# Minibinder variants against an NAD(P)H-dependent oxidoreductase

The target was an NAD(P)H-dependent oxidoreductase from Pseudomonadota.

Target sequence: MITKQSIIEAYKWRHACKEFIAGQKISEEEIKFLLDTISLSPSSFGLQPYDVFVLSNQELLKELHPHMWGAQKQLFSASHVLMFAARKDVTVDDDYFHYVMRDIQQAPAEVVELYTGLVKEHQLREVKISESSRYLVEWAAKQAYIALGNLMTAAAMIAIDSCPVEGFISDEINQILLEHQVLDPEKYQIAVFCFLGYRLNEPVRPKTRRPIENLVKFIN

Starting binder sequence: MTREEEVEVFERLARKHHPDQSDAQIQELVRAFERALGWIGTPFTPSEVLSGMQAMAKKAFNL

This is the structural model for those sequences.
């Protein structure tokens, strides 16, 4: 049984690992476990409106490198490079929504129709995200970030380091990924990269965080 | 809302918004909603019941 103390120690141990031990690879078994933690993460309505790309093509990574200012050392030292891409325009009128409801969840037709109404009301009036493609893709990105958080936590619990990275130039990355037929920027927005591996060095600075009384408000 | 309250609200809204449909047609729609409730584990708001009813009715009544 994992203890509260063990979990907190994993959070203290984890940091944004800026450089990994090059050539030290996460085993196939452990990477499969980590990918399972992504797949089992919750998302709004179970939609999982994102895809995860594990990038190992060295020519591609060399082309991306100049445009990833936040990942200069991580890109070639990490064991694995994950790219989280949010799906654009996921509404009840989109083929992806119906794919999930019919093919993945195997919902009966009357359930699909009921859910169409429920999700439409949610997106339109309750959270107001269907007003703009920009809001919709950011909502999809929020779902990907839940999976990212679970991935990094699970990795830390088994002593695997990670680094989430937003420091990239989207227009340059999008062009390269399109040319390699990896990602269509009209259908996806890159949400975040995550690098996985084993730390080369220990962190040189202690963690700094806002005091809990600053961050958390109790409304009694 | 309880599941019973959701069904009552659904039927009331179906009759209000589709007054030209027969009692048998409304009852069939209500039965479809009751069957669908077993699939969905979270309670609905009244506006969700309305939106869900209209989506189901559009299909069922060829609207």
């Amino acid at each position: 049984m994992i203890t509260k103390q063990s979990i907190i120690e994993a959070y203290k141990w984890r940091h944004a690992c800026k450089e990994f031990i090059a050539g030290q690879k996460i085993s196939e078994e452990e990477i499969k476990f980590l990918l399972d933690t992504i797949s089992l993460s919750p998302s709004s309505f179970g939609l999982q409106p994102y895809d995860v790309f594990v990038l190992s093509n060295q020519e591609l990574l060399k082309e991306l490198h100049p445009h990833m200012w936040g990942a200069q050392k991580q890109l070639f030292s990490a064991s694995h490079v994950l790219m989280f891409a949010a799906r654009k325009d996921v509404t009840v009128d989109d083929d992806y929504f119906h794919y999930v409801m019919r093919d993945i969840q195997q919902a009966p037709a009357e359930v699909v129709e009921l859910y169409t109404g429920l999700v439409k009301e949610h997106q339109l009036r309750e959270v107001k995200i269907s007003e703009s493609s920009r809001y919709l893709v950011e909502w999809a990105a929020k779902q990907a970030y839940i999976a990212l958080g679970n991935l990094m936590t699970a990795a830390a619990m088994i002593a695997i380091d990670s680094c989430p990275v937003e420091g990239f130039i989207s227009d340059e990355i999008n062009q390269i990924l399109l040319e390699h037929q990896v990602l269509d920027p009209e259908k996806y927005q890159i949400a975040v990269f995550c690098f996985l591996g084993y730390r080369l060095n220990e962190p040189v600075r202690p963690k700094t965080r806002r005091p809990i009384e600053n961050l958390v408000k109790f409304i009694n | 809302m309880t599941r019973e309250e959701e069904v009552e609200v659904f039927e009331r809204l179906a009759r209000k918004h589709h007054p030209d449909q027969s009692d048998a047609q409304i009852q069939e729609l209500v039965r479809a909603f009751e069957r669908a409730l077993g699939w969905i584990g979270t309670p609905f708001t009244p506006s969700e019941v309305l939106s869900g009813m209209q989506a189901m009715a559009k299909k069922a009544f060829n609207l």

All structures and outcomes here were predicted computationally, and none was tested in the laboratory.

## 1. Histidine in place of Arg35, aspartate in place of Ser51

In the starting binder, which served as the first reference, Arg35 on helix 2 formed a salt bridge with target Glu110. Ser51 on helix 3 lay against target Gly117 and hydrogen-bonded to its backbone.

The variant was predicted to bind more weakly and was dropped. It could not be placed reliably on the target. Mostly neutral histidine may have lost the salt bridge, or aspartate may have been repelled by target Glu121, but the effects could not be separated.

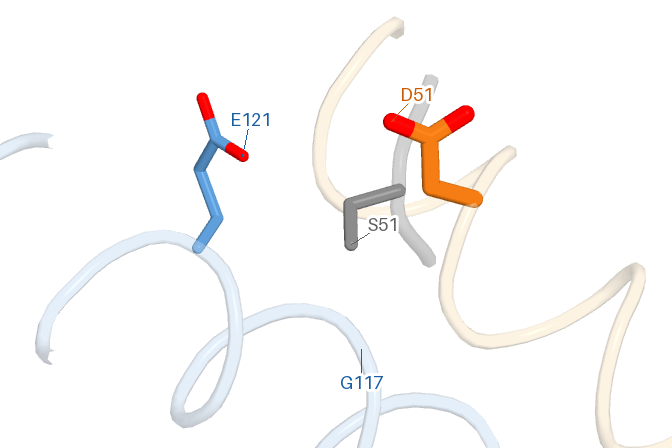
Aspartate (orange) in place of Ser51 (gray), overlaid on the reference pose, with target Gly117 and Glu121 (blue). The close-ups each come from a single predicted structure, whose polar contacts are dashed; only those that persist from model to model count as bonds in the text.

## 2. Glutamine in place of Glu48, alanine in place of Ser51

Glu48 on binder helix 3 touched target Leu118, Glu121 and Glu126, its negative charge close to that of Glu126. Binder Ser51 hydrogen-bonded to the backbone of target Gly117.

Together the changes were predicted to stabilize the complex greatly, and the variant became the reference. Gln48 stayed against target Leu118 and hydrogen-bonded to Glu126, while Ala51 fitted against target Gly117 and Glu121. Binder Met56 also reached target Glu110, and binder Ser47 drew back from Glu121. Trading charge repulsion for a hydrogen bond plausibly helped, as might alanine's preference for helices, though neither change was tried alone.

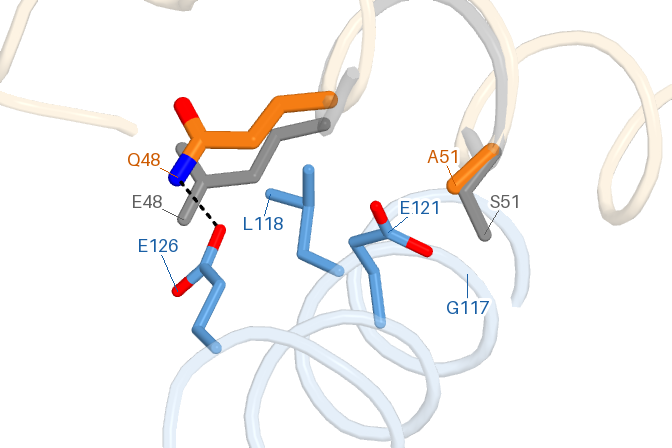
Glutamine in place of Glu48 and alanine in place of Ser51, with target Gly117, Leu118, Glu121 and Glu126.

## 3. Valine in place of Ile40

Ile40, in the binder loop between helices 2 and 3, rested on target Leu114 and Tyr115.

This change was predicted to destabilize the complex, so the reference stood. Val40 reached only Tyr115, and binder Met56 lost touch with target Glu110. Being one carbon smaller, valine may have left the hydrophobic packing looser in this version of the loop.

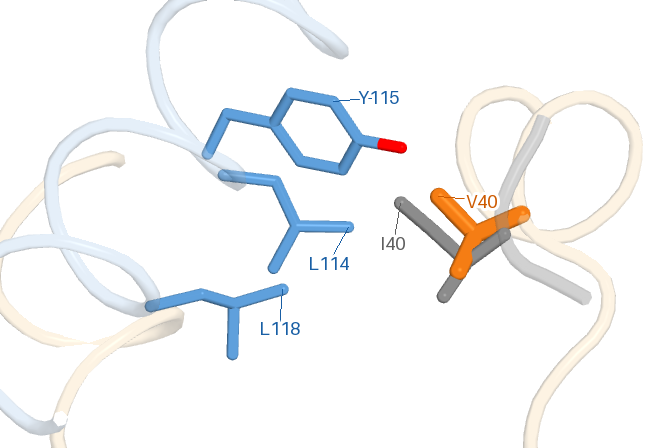
Valine in place of Ile40, with target Leu114, Tyr115 and Leu118.

## 4. Leucine in place of Phe44

In the same binder loop, Phe44 contacted target Leu114 and Leu118.

With leucine, the binder was predicted to bind more tightly, and the change was carried forward. Leu44 kept only the Leu118 contact, while binder Ala36 gained one with target Leu114. A less bulky hydrophobic side chain may have let helix 2 settle closer to the target.

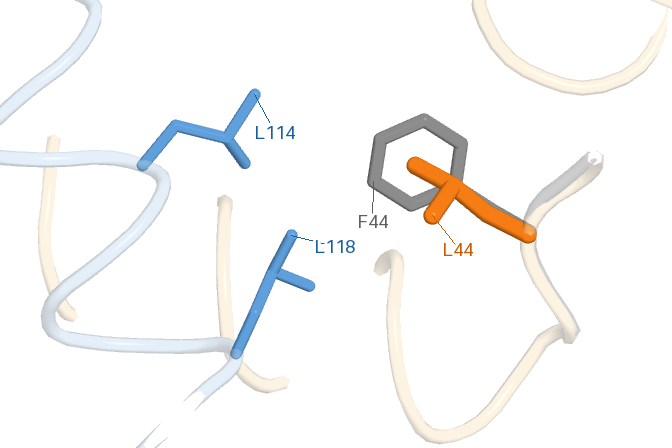
Leucine in place of Phe44, with target Leu114 and Leu118.

## 5. Arginine in place of Ser47

Ser47 on binder helix 3 only grazed target Glu121.

Predicted binding was about the same, and serine was retained. Arg47 formed a salt bridge with Glu121 but also lay against the positively charged target Arg125. The attraction and repulsion may have roughly cancelled.

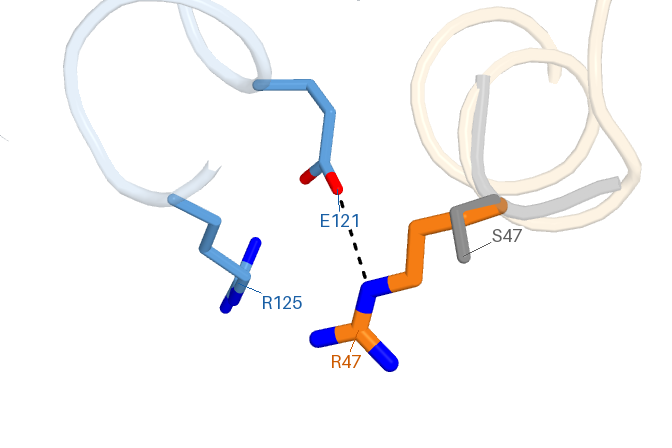
Arginine in place of Ser47, with target Glu121 and Arg125.

## 6. Asparagine in place of both Met56 and Lys59

On binder helix 3, Met56 spanned target Glu110, Glu113 and Leu114, and Lys59 leaned on Glu113.

The pair was predicted to destabilize the complex severely and was not kept. No dependable binding arrangement emerged. Short, polar asparagine probably could not replace methionine's hydrophobic reach, although losing lysine's charge near a glutamate may also have mattered.

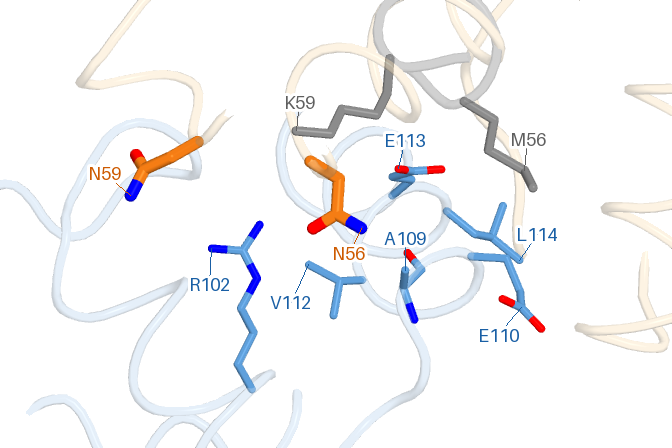
Asparagine in place of Met56 and Lys59, overlaid on the reference pose, with target Arg102, Ala109, Glu110, Val112, Glu113 and Leu114.

## 7. Arginine in place of Gln21

Gln21 sat in a binder loop and had no consistent contact with the target.

The change made little difference to predicted binding, leaving the reference as it was. Arg21 did not engage the target either, so its charge was probably too distant to matter.

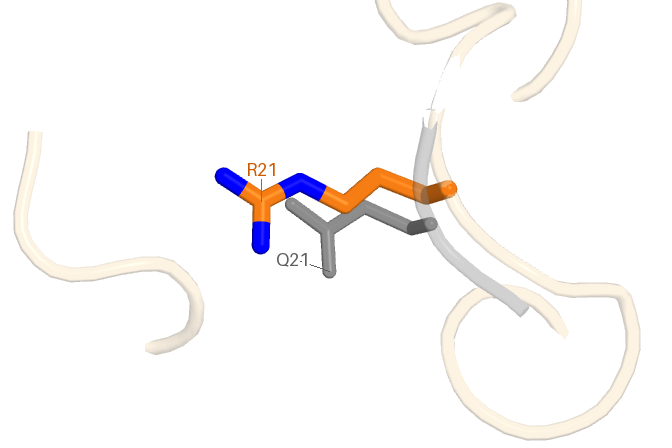
Arginine in place of Gln21, with no target residue near enough to show.

## 8. Arginine in place of Ala36

Ala36 on binder helix 2 nestled among target Glu110, Val111 and Leu114.

The variant was predicted to bind far more weakly and was set aside. Its position on the target was uncertain. Although Glu110 offered an opposite charge, a space that fitted a methyl group probably could not hold arginine.

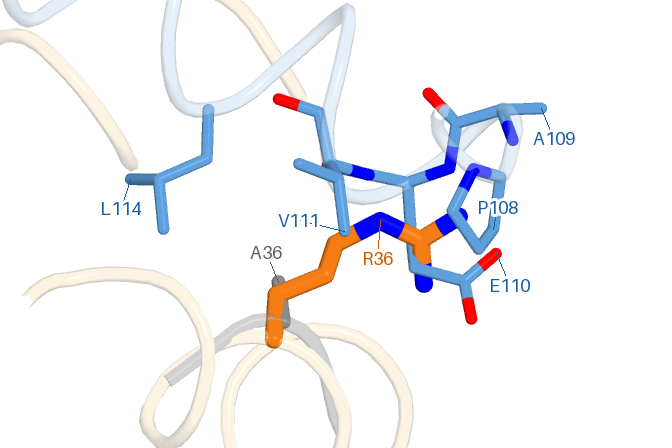
Arginine in place of Ala36, overlaid on the reference pose, with target Pro108, Ala109, Glu110, Val111 and Leu114.

## 9. Lysine in place of Ala55, arginine in place of Lys59

Both positions lay on binder helix 3, where Ala55 touched target Thr116 and Lys59 touched target Glu113.

These changes were predicted to destabilize the complex greatly, and neither was adopted. Lys55 contacted target Thr116 and Gly117 but brought its charge near target Lys120, while Arg59 still met Glu113. Repulsion between the lysines was a plausible cause, though a cost from arginine could not be excluded.

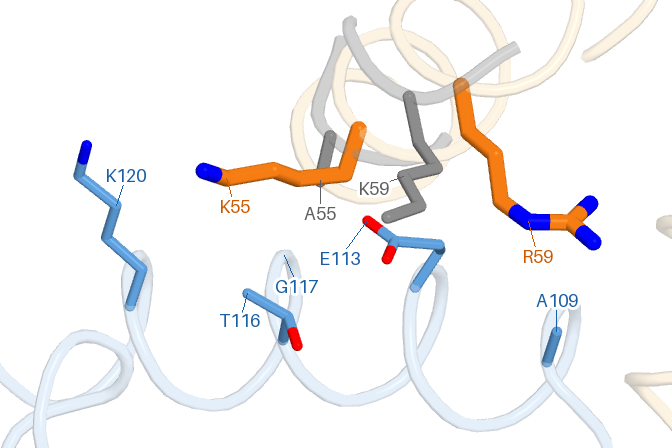
Lysine in place of Ala55 and arginine in place of Lys59, with target Ala109, Glu113, Thr116, Gly117 and Lys120.

## 10. Lysine in place of Trp39

Trp39 on binder helix 2 covered target Ala107, Pro108 and Val111, where a loop runs into a helix.

The lysine variant was predicted to bind more weakly, so tryptophan stayed. Lys39 touched only Val111. A narrow, charged side chain was probably a poor substitute for a broad ring on this nonpolar patch.

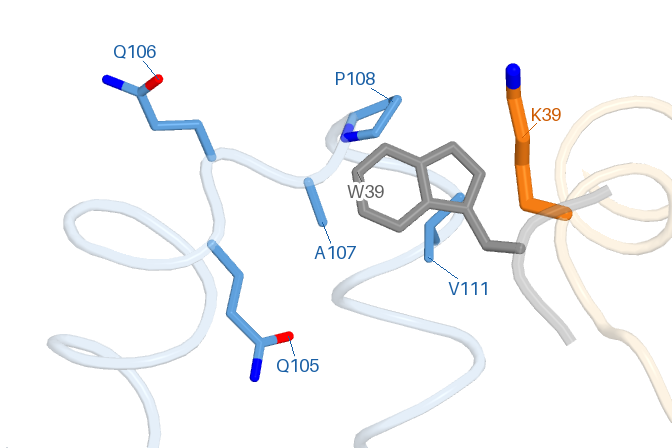
Lysine in place of Trp39, with target Gln105, Gln106, Ala107, Pro108 and Val111.

## 11. Isoleucine in place of Ala51

Binder Ala51 sat against target Gly117 and Glu121.

With isoleucine there, the binder was predicted to bind much more weakly, and the reference held. Ile51 touched the same residues, but binder Ala36 parted from target Leu114, binder Leu44 parted from target Leu118, and binder Gln48 lost its hydrogen bond to target Glu126. Glycine lets a neighboring helix approach closely, and a bulky, branched residue opposite it probably wedged the surfaces apart.

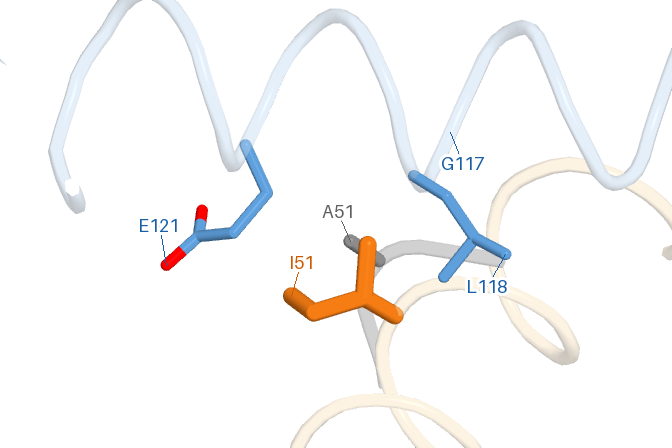
Isoleucine in place of Ala51, with target Gly117, Leu118 and Glu121.

## 12. Arginine in place of Met56

Binder Met56 lay across target Glu110, Glu113 and Leu114.

Arginine was predicted to destabilize the complex sharply and was rejected. The modelled placement was too uncertain to yield contacts. The result suggested that hydrophobic packing against Leu114 mattered more here than offering a charge to the glutamates, which also fitted the asparagine in variant 6.

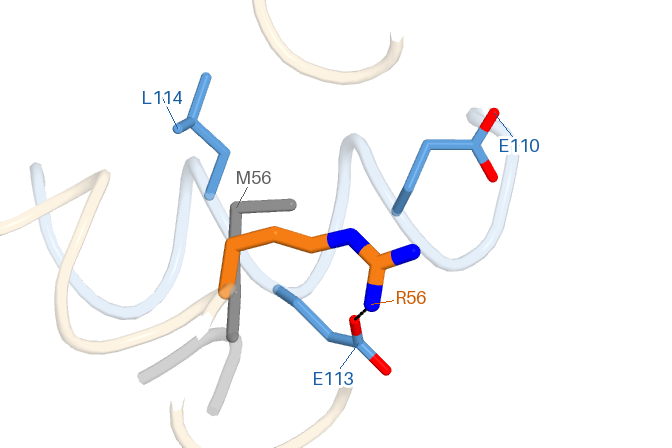
Arginine in place of Met56, with target Glu110, Glu113 and Leu114.

## 13. Alanine in place of Glu8

Glu8 on binder helix 1 made no lasting contact with the target.

The complex was predicted to be about as stable as before, and the change was not taken up. Ala8 also stayed clear of the target, as expected for a position outside the interface.

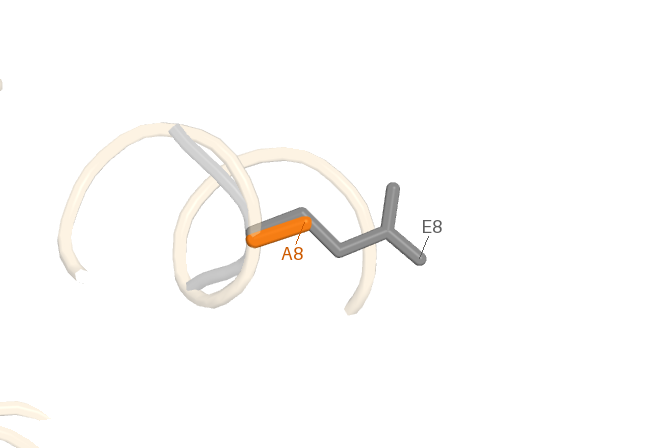
Alanine in place of Glu8, with no target residue close enough to appear.

## 14. Valine in place of Leu37

Leu37 on binder helix 2 made only glancing contact with target Leu114.

Predicted binding was essentially unchanged, so leucine remained. Val37 likewise just brushed Leu114, and binder Ile40 picked up a contact with target Leu118 without evident benefit. The position seemed peripheral enough to accept either hydrophobic residue.

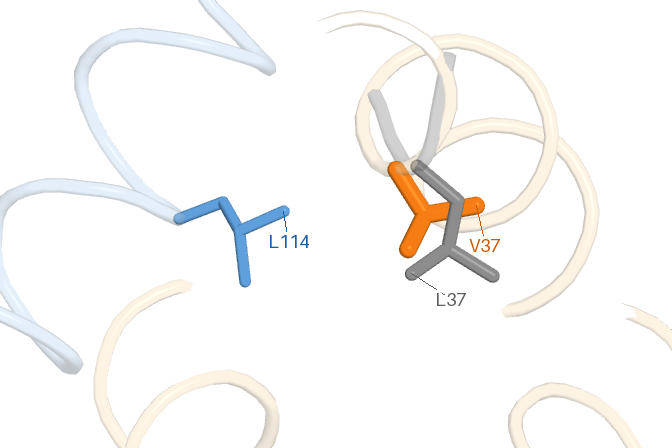
Valine in place of Leu37, with target Leu114.

## 15. Valine in place of Ile40, alongside Leu44

Binder Ile40 still rested on target Leu114 and Tyr115. The change repeated that of variant 3, now with leucine in place of Phe44 in the same loop.

This time the variant was predicted to bind more tightly, and it became the reference. Val40 again touched only Tyr115, so its contacts did not explain the reversal. Because the backgrounds differed only at position 44, the two loop residues may have influenced each other's fit.

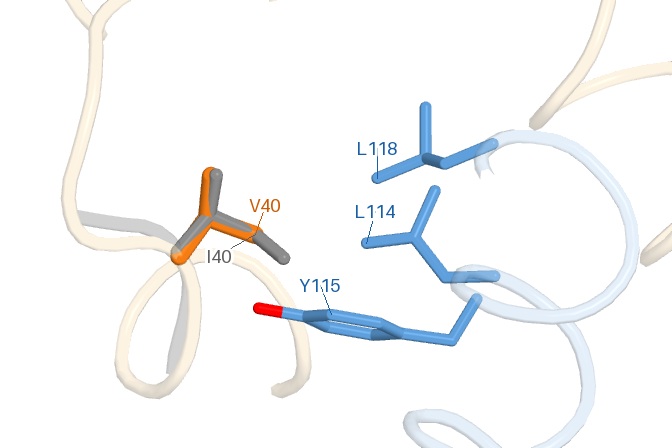
Valine in place of Ile40, with target Leu114, Tyr115 and Leu118.

## 16. Leucine in place of Ala36

Binder Ala36 remained tucked against target Glu110, Val111 and Leu114.

Leucine was predicted to destabilize the complex greatly and was discarded. No trustworthy bound structure was obtained. Since hydrophobic leucine and charged arginine both fared badly here, size was the likely problem.

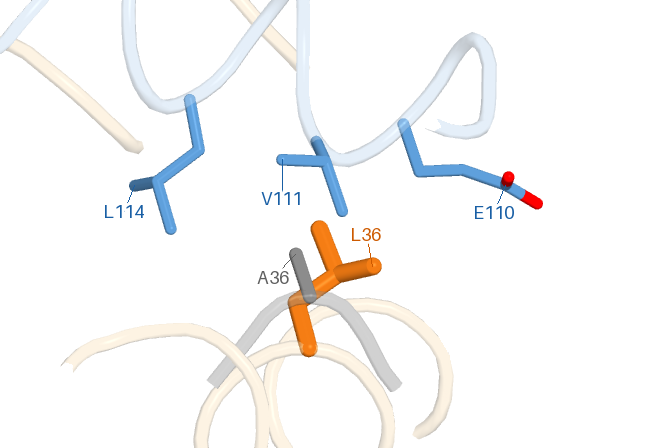
Leucine in place of Ala36, with target Glu110, Val111 and Leu114.

## 17. Threonine in place of Ala32, histidine in place of Gln48

Ala32 on binder helix 2 scarcely reached target Glu110. Binder Gln48 lay against target Leu118 and hydrogen-bonded to Glu126.

The variant was predicted to bind far more weakly and did not replace the reference. Thr32 now rested on Glu110, and His48 kept both of glutamine's interactions. These contacts did not account for the loss, and neither change could be singled out.

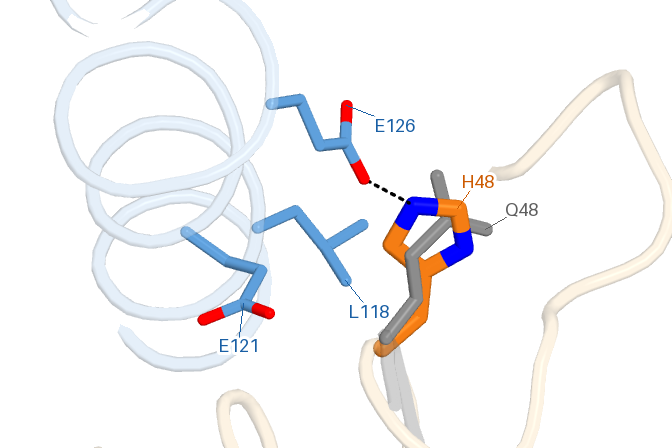
Histidine in place of Gln48, with target Leu118, Glu121 and Glu126.

## Final design and what the predictions favored

Variant 15 was the best overall and was predicted to bind far more tightly than the starting binder. It carried valine in place of Ile40, leucine in place of Phe44, glutamine in place of Glu48 and alanine in place of Ser51.

Final binder sequence: MTREEEVEVFERLARKHHPDQSDAQIQELVRAFERALGWVGTPLTPSQVLAGMQAMAKKAFNL

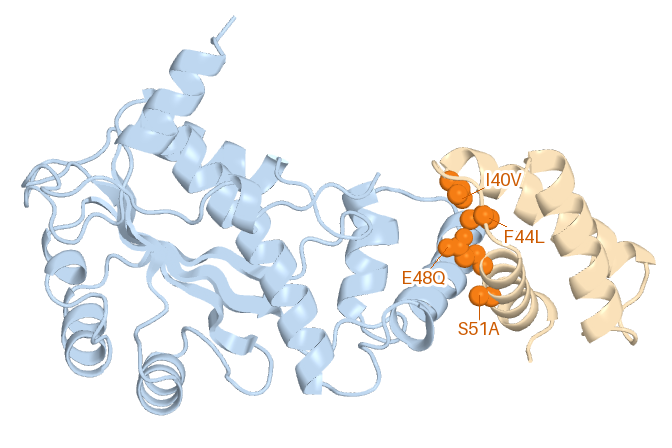
The final complex, with the target pale blue, the binder pale orange and the side chains that differ from the start as orange spheres.

The predictions favored hydrophobic cover along the target helix bearing Val111, Leu114, Tyr115 and Leu118. On the binder, this meant a broad aromatic ring at Trp39, a long nonpolar side chain at Met56, and moderately sized Val40 and Leu44 in the loop. Valine was preferred at position 40 only alongside Leu44.

Small residues suited the points of close approach, with binder Ala36 against target Val111 and Leu114, and binder Ala51 opposite target Gly117. Around them, the favored design paired binder Arg35 with target Glu110, neutral Gln48 with target Glu126, Ala55 with target Thr116 and Lys59 with target Glu113, although these four positions were changed only in combinations.

The predictions argued against bulk at binder positions 36 and 51 and against positively charged replacements for Trp39 or Met56. More tentatively, they disfavored placing like charges near target Glu126 or Lys120. Changes outside or at the rim of the interface, at binder positions 8, 21, 37 and 47, brought no predicted gain.